# An antibody Fv against an S1 RNA binding family protein

The site on this S1 RNA binding family protein from Amycolatopsis thermoflava mixes hydrophobic side chains with charges of both signs, spread over helix, loop and strand. A binder has to cover the nonpolar surface while compensating any polar group it takes out of water. All structures here are computer models, so every effect on binding is a prediction and none is a measurement.

Target sequence: MSQYQVSQAVWRDFLAQHADGGVIAATVTRVLPFGALVELPPGVPGLLSRPAWTAEAEAGERVEVRIASLDVENRRVSVVPA

Starting Fv: VH: EVQLQQSGPELVKPGASVKMSCKASGYTLDAPIAHWVKQKPGQGLEWIGYIILGVDVTKYNEKFKGKATLTSDKSSSTAYMELSSLTSEDSAVYYCARGINLEYWGQGTLVTVSA VL: DIVMTQSPATLSVTPGDRVSLSCRASQSVGKDLHWYRQKSHESPRLLIKYANQLESGIPSRFSGSGSGSDFTLSINSVEPEDVGVYYCQNSVVNPATFGSGTKLEIK

Backbone model:
């Protein structure tokens, strides 16, 4: 699956809401051997990695996360379980 | 390891403006959010706001809107804060801190406002 | 604005003592509560994030607990290098408010 960057407007809205922390309800979009891809409102992609996340999950499942790092150049985040 | 270098001390007159800088160095620039914090002598810490370098998304403590203006230069990994219309109440050390949880702190910039 | 109230204002201890520093928020902040130490003439340093997560490089004698509005920083066995002012900070509600601080001294 090819994934292009979210729009600048979506990214800026996300940062305005969440860049300073807090718990975010994300949805698993794809399960991988090393973790899961998630989507954070309003549409930002995130990666939830195995070292921090050990549960089995399915696409569509909701998980609560916190941002661990921001990748501004690619408009995505890494997350950890809340 | 990320290191933050802030610009040197400033001695300025009331009514003037001052612009200070905070430059990050290290192998990676994975701390794109820069916070600014005020500390008057012998007092606690007061959060001013942050800027996300490169996209220039800002958030301000309402108390500092109109007083502080945050800008950045992503290519040099430098955050800037300009303080305007200075009064004696602005005399303080101003810290920059980088990272979502203020993981990295600069050494502070002393601003002294004196007639 | 959330008011972060720290107590005691000053705590004088003997090396080896176990100490607890209190931080109370005027409204719930969940676990979005962080602790910093500022030594004399130095910048603050992050010790604990999200109430109970020890920052890398911080000695294991430091720990944090609490959620909602009542939080504690504990030092299991105080060392002379632990002197300084300890600040709590909320990160869930703008403005991100620091507490008034607790000064830790060695007798």

Residues are numbered sequentially along each chain, without a standard antibody scheme. At the start, heavy-chain CDR-H2 lies along the target's R12, L15, A16, A19 and D20, while CDR-H1 reaches L70 and V72 and CDR-H3 meets I67. The light chain engages the target's R66.

## The heavy-chain loops and CDR-L3

Round 1 combines heavy-chain I33L and V55R with light-chain S91D, and is predicted to bind much more weakly than the starting design. Originally, heavy-chain I33 rests on the target's A19, the V55 backbone hydrogen-bonds to the target's R12, and light-chain S91 grazes the target's D20. The variant has no reliable modeled pose. Placing arginine near R12 and aspartate near D20 could cause charge repulsion, but no single replacement can be blamed.

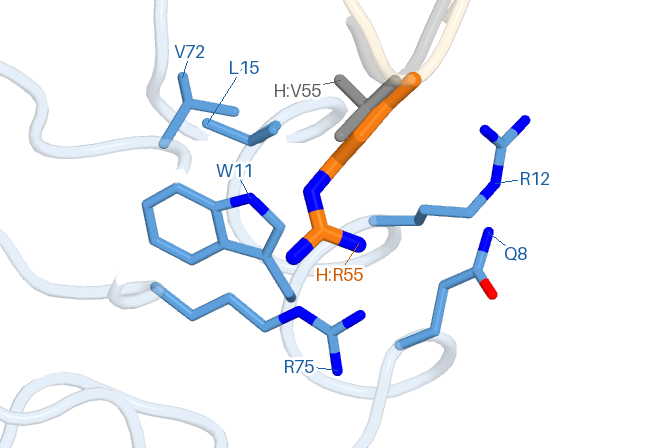
Heavy-chain V55R, overlaid on the earlier design's pose near target R12, L15 and R75, with the old side chain gray, the new one orange and target residues blue. Throughout, dashed lines are the polar contacts of just the one model drawn; the text counts only contacts that most of the models share.

Round 2 makes heavy-chain I52V alone, which is predicted to bind more tightly. Isoleucine touches the target's L15 and A19; valine, a carbon shorter, keeps only L15. Meanwhile, heavy-chain D30 gains a backbone-to-backbone hydrogen bond with the target's L70, A31 settles against that leucine, and Y50 hydrogen-bonds to the target's L15 backbone. The smaller side chain probably lets the neighboring loops sit closer. This becomes the best design so far.

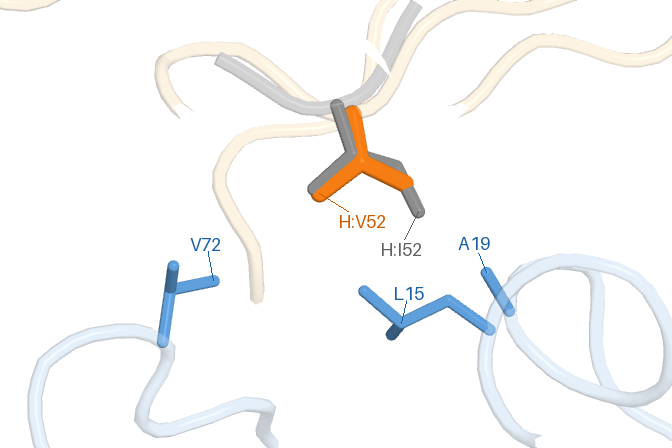
Heavy-chain I52V with target L15, A19 and V72.

In round 3, heavy-chain D30N and P32Y with light-chain S91F are predicted to destabilize the complex greatly. Beforehand, heavy-chain D30 meets the target's S69 and L70, P32 leans on its V72, and light-chain S91 sits at the edge of its D20. No dependable pose emerges afterward. Aromatic rings in place of proline and serine may be too bulky, and all three replacements are dropped.

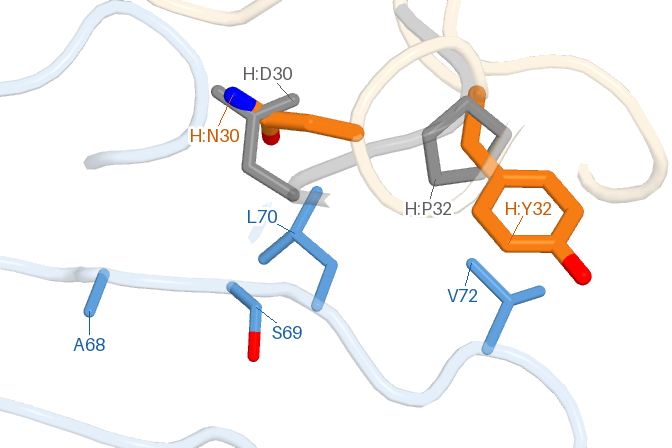
Heavy-chain D30N and P32Y with target A68, S69, L70 and V72.

Round 4 pairs heavy-chain D30N with light-chain N94H, and tighter binding is predicted. Heavy-chain N30 preserves the aspartate's contacts with the target's S69 and L70. Light-chain N94 has no consistent partner, whereas histidine hydrogen-bonds to the target's D20. Heavy-chain I33 also reaches D20 and I100 reaches the target's S69, although K59 loses its salt bridge to D20. The histidine offers a plausible explanation, but its effect is not isolated. Both replacements carry forward, and their success suggests that round 3's trouble lies with the aromatic residues.

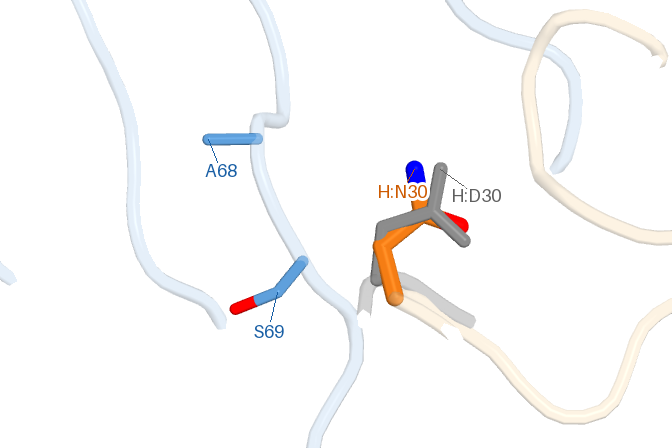
Heavy-chain D30N beside target A68 and S69.

## The helix face and its neighbors

Heavy-chain V57I, in round 5, is predicted to bind far more weakly than the best design so far. Both side chains touch the target's R12, L15 and A16, but with isoleucine present, heavy-chain V52 loses its contact with L15. The extra carbon may disturb a close fit against the helix, though the contacts only partly explain so large a loss. Valine stays.

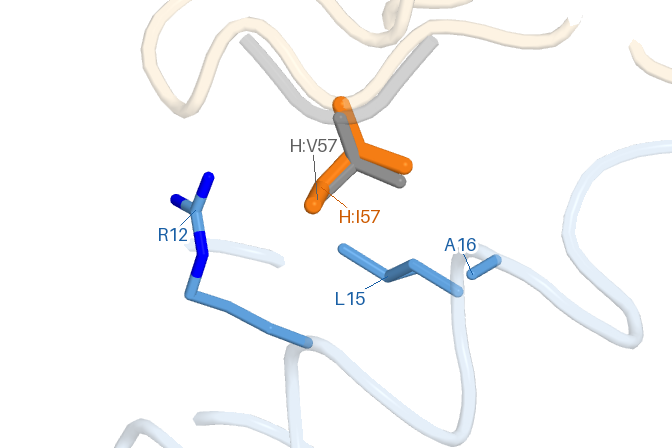
Heavy-chain V57I against target R12, L15 and A16.

Round 6 tests heavy-chain V55N, with a large predicted loss of complex stability. The variant cannot be placed on the target with confidence. V55 bonds to the target's R12 through its backbone, which asparagine could in principle also do. The branched, nonpolar valine may therefore matter for the loop's shape or fit, and it is retained.

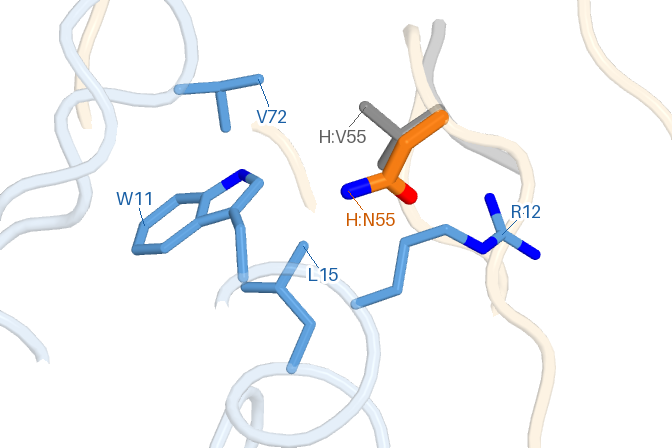
Heavy-chain V55N, overlaid on the earlier design's pose, with target W11, R12, L15 and V72.

For round 7, heavy-chain P32G, H35E and V55Y together are predicted to bind much more weakly. The original residues respectively touch the target's V72, brush its D20 and bond to its R12; the variant yields no trustworthy pose. Glycine could loosen CDR-H1, glutamate could repel D20, and tyrosine could crowd the helix. These possibilities cannot be separated, and none of the replacements is kept.

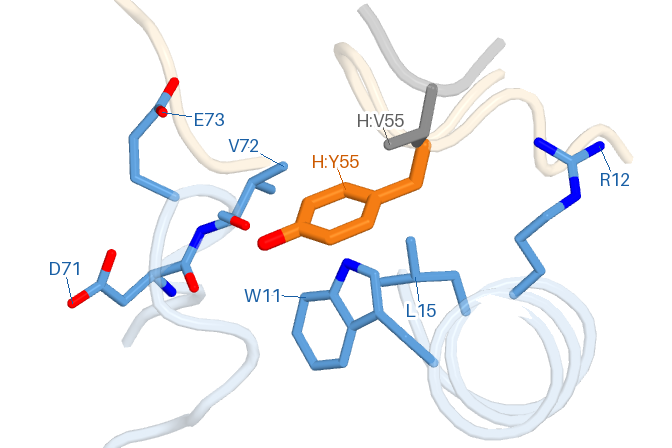
Heavy-chain V55Y, overlaid on the earlier design's pose, near target W11, R12, L15 and V72.

Round 8 makes heavy-chain Y50A, which is predicted to destabilize the complex severely. Tyrosine covers the target's A19 and D20 and hydrogen-bonds to its L15 backbone. Alanine makes no lasting contact, and heavy-chain I100 also loses the target's S69. The position appears to need a side chain long enough to reach the end of the helix and donate a hydrogen bond. Tyrosine remains.

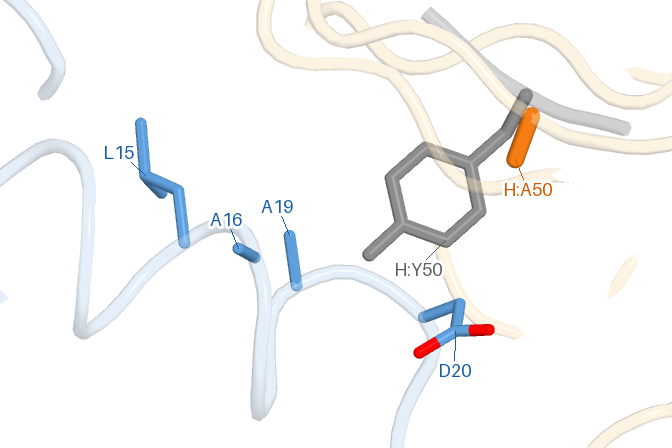
Heavy-chain Y50A with target L15, A16, A19 and D20.

Round 9 restores two starting residues through heavy-chain N30D and V52I, and weaker binding is predicted. Position 30 keeps the same contacts, I52 regains the target's A19, and heavy-chain P32 picks up its L70. However, heavy-chain I33 and I100 lose the target's D20 and S69, respectively. This agrees with the preference for valine in round 2, without isolating position 30. N30 and V52 stay.

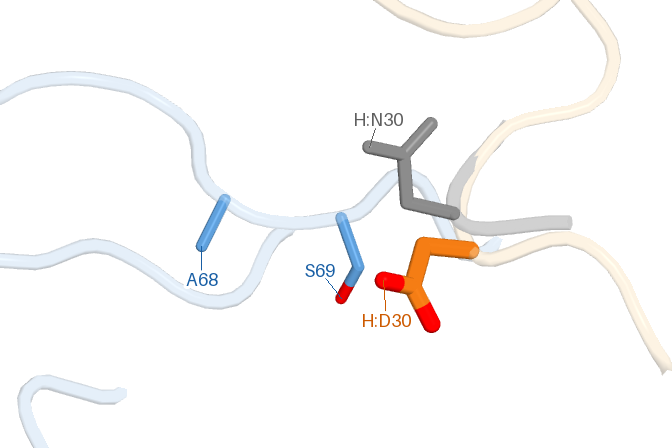
Heavy-chain N30D beside target A68 and S69.

## The charged side chains and surrounding loops

Round 10 introduces light-chain D32E, Y50I and A96R, a set predicted to stabilize the complex. Light-chain E32 maintains the salt bridge to the target's R66, and I50 lies against that arginine as tyrosine does. The clearest change is at light-chain position 96, where alanine has no steady contact. Arginine stretches to the target's D20, forming a salt bridge and a hydrogen bond to its backbone. Heavy-chain H35 also closes on D20, while I100 loses the target's S69. Pairing the acidic residue probably helps, but the credit belongs to the set, which becomes the best design so far.

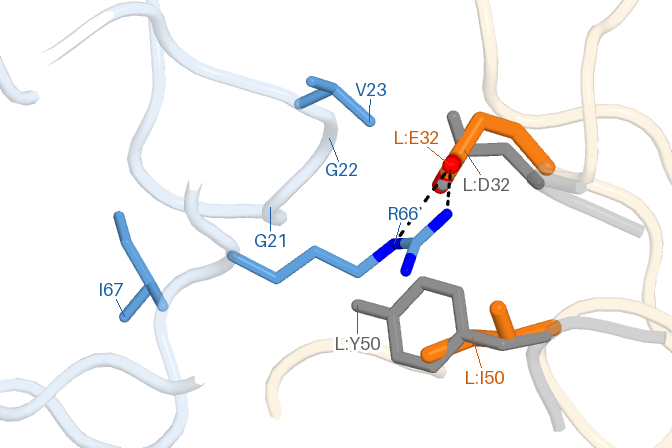
Light-chain D32E and Y50I near target G22, V23, R66 and I67.

Much weaker binding is predicted in round 11 for heavy-chain A31R, V52Y and K59M. The original residues touch the target's L70, touch its L15 and hydrogen-bond to its A16 backbone, respectively. The variant's placement is too uncertain to interpret. Arginine and tyrosine add bulk where small residues fit, and methionine cannot donate lysine's hydrogen bond, so any of them might contribute. The set is discarded.

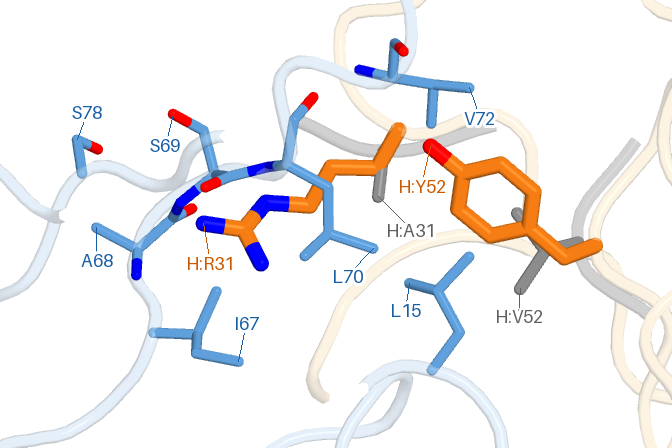
Heavy-chain V52Y and A31R, overlaid on the earlier design's pose, near target L15, S69, L70 and V72.

## CDR-H1 and the approach to target D20

Round 12 combines heavy-chain P32N and Y50K with light-chain E32D, and is predicted to destabilize the complex substantially. Heavy-chain N32 keeps proline's contact with the target's V72 and adds a hydrogen bond to its L70 backbone. K50 gains a salt bridge to the target's D20 but gives up tyrosine's contacts with L15 and A19. Light-chain D32 still pairs with the target's R66. Despite new contacts elsewhere, heavy-chain N30 loses its backbone bond to L70 and A31 loses that leucine too, suggesting a displaced CDR-H1. The variant is set aside.

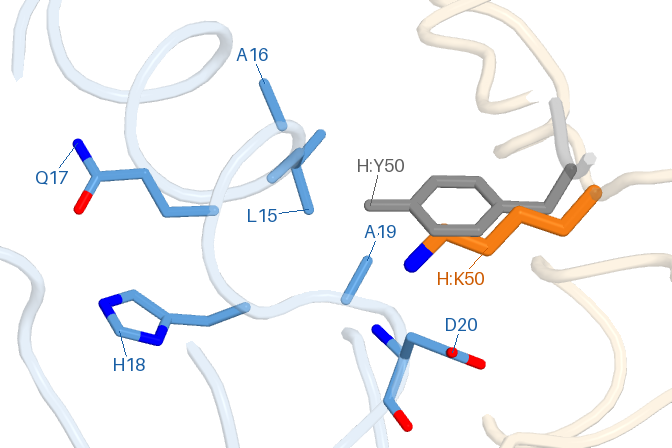
Heavy-chain Y50K with target L15, A16, A19 and D20.

In round 13, heavy-chain P32N and Y50K alone are also predicted to bind far more weakly than the best design so far. Both new residues make the same contacts as in round 12, and heavy-chain N30 and A31 again lose the target's L70, although I100 gains its A68. The penalty therefore does not require the light-chain replacement, and this pair is dropped.

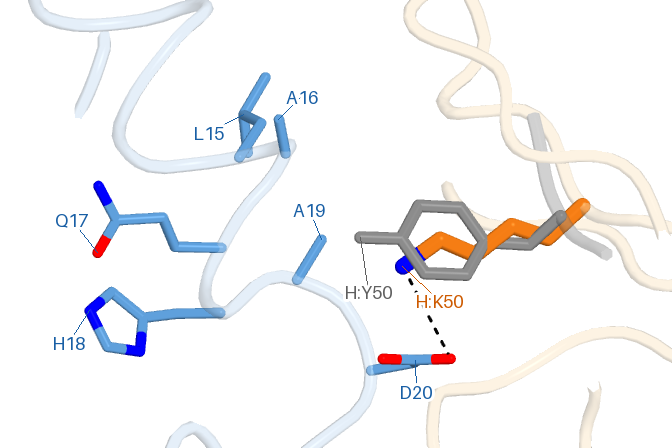
Heavy-chain Y50K beside the target stretch from L15 to D20.

Round 14 takes heavy-chain Y50K with light-chain E32D, leaving predicted binding essentially unchanged. Heavy-chain K50 now hydrogen-bonds to the target's L15 and A16 backbones as well as pairing with D20, and light-chain D32 holds the target's R66. Heavy-chain I33 and light-chain R96 lose some close contact with D20, which may offset the gains. This variant differs from round 12 only in keeping heavy-chain P32, so P32N accounts for the large penalty in that background. Proline's rigidity plausibly holds CDR-H1 against the target's strand. The best design so far stands.

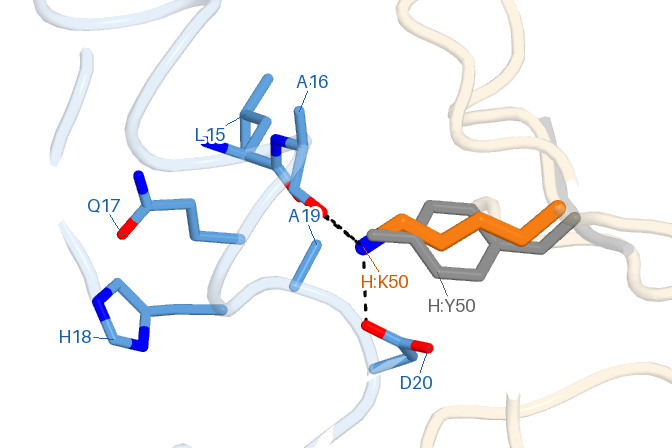
Heavy-chain Y50K near target L15, A16, Q17 and D20.

With heavy-chain I33V and Y50K plus light-chain E32D, round 15 is predicted to bind about as tightly as the best design so far. Heavy-chain V33 touches the target's A19 but lacks isoleucine's contact with D20. Heavy-chain K50 and light-chain D32 behave as in round 14. The shorter side chain seems tolerated here, but the set offers no clear gain and is not adopted.

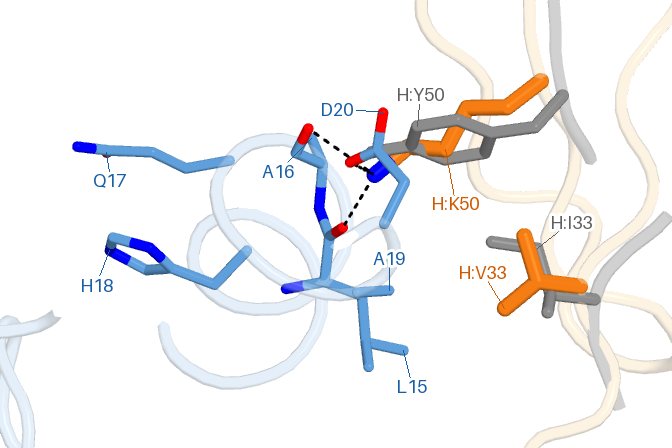
Heavy-chain Y50K and I33V with target L15, A16, A19 and D20.

## The assembled interface

The best design overall comes from round 10. It carries heavy-chain D30N and I52V with light-chain D32E, Y50I, N94H and A96R. It is predicted to bind much more tightly than the starting design, with a confidently modeled interface.

Final Fv: VH: EVQLQQSGPELVKPGASVKMSCKASGYTLNAPIAHWVKQKPGQGLEWIGYIVLGVDVTKYNEKFKGKATLTSDKSSSTAYMELSSLTSEDSAVYYCARGINLEYWGQGTLVTVSA VL: DIVMTQSPATLSVTPGDRVSLSCRASQSVGKELHWYRQKSHESPRLLIKIANQLESGIPSRFSGSGSGSDFTLSINSVEPEDVGVYYCQNSVVHPRTFGSGTKLEIK

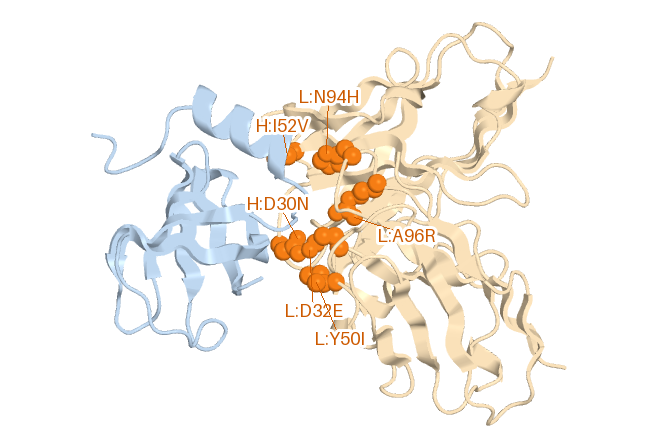
The final complex, with the target pale blue, the binder pale orange and side chains that differ from the start shown as orange spheres.

Along the target's R12, L15 and A16, the predictions favor compact valines at heavy-chain positions 52, 55 and 57. Heavy-chain position 50 needs a long hydrogen-bond donor that reaches the L15 backbone: tyrosine serves, and lysine is comparable when tested alongside light-chain D32. Against the target's S69, L70 and V72, the favored designs keep heavy-chain P32, a small A31 and the backbone bond from position 30.

The target's D20 is best served in these models by surrounding donors and positive charge, with light-chain H94 and R96 arriving in favorable combinations. Its R66 pairs with either aspartate or glutamate at light-chain position 32, beside a nonpolar surface at light-chain position 50.

The predictions argue most directly against isoleucine at heavy-chain positions 52 and 57, asparagine at 32 and 55, and alanine at 50. Acids near the target's D20 and bulky additions to the closely fitting loops also deserve caution, though that evidence comes only from combined replacements.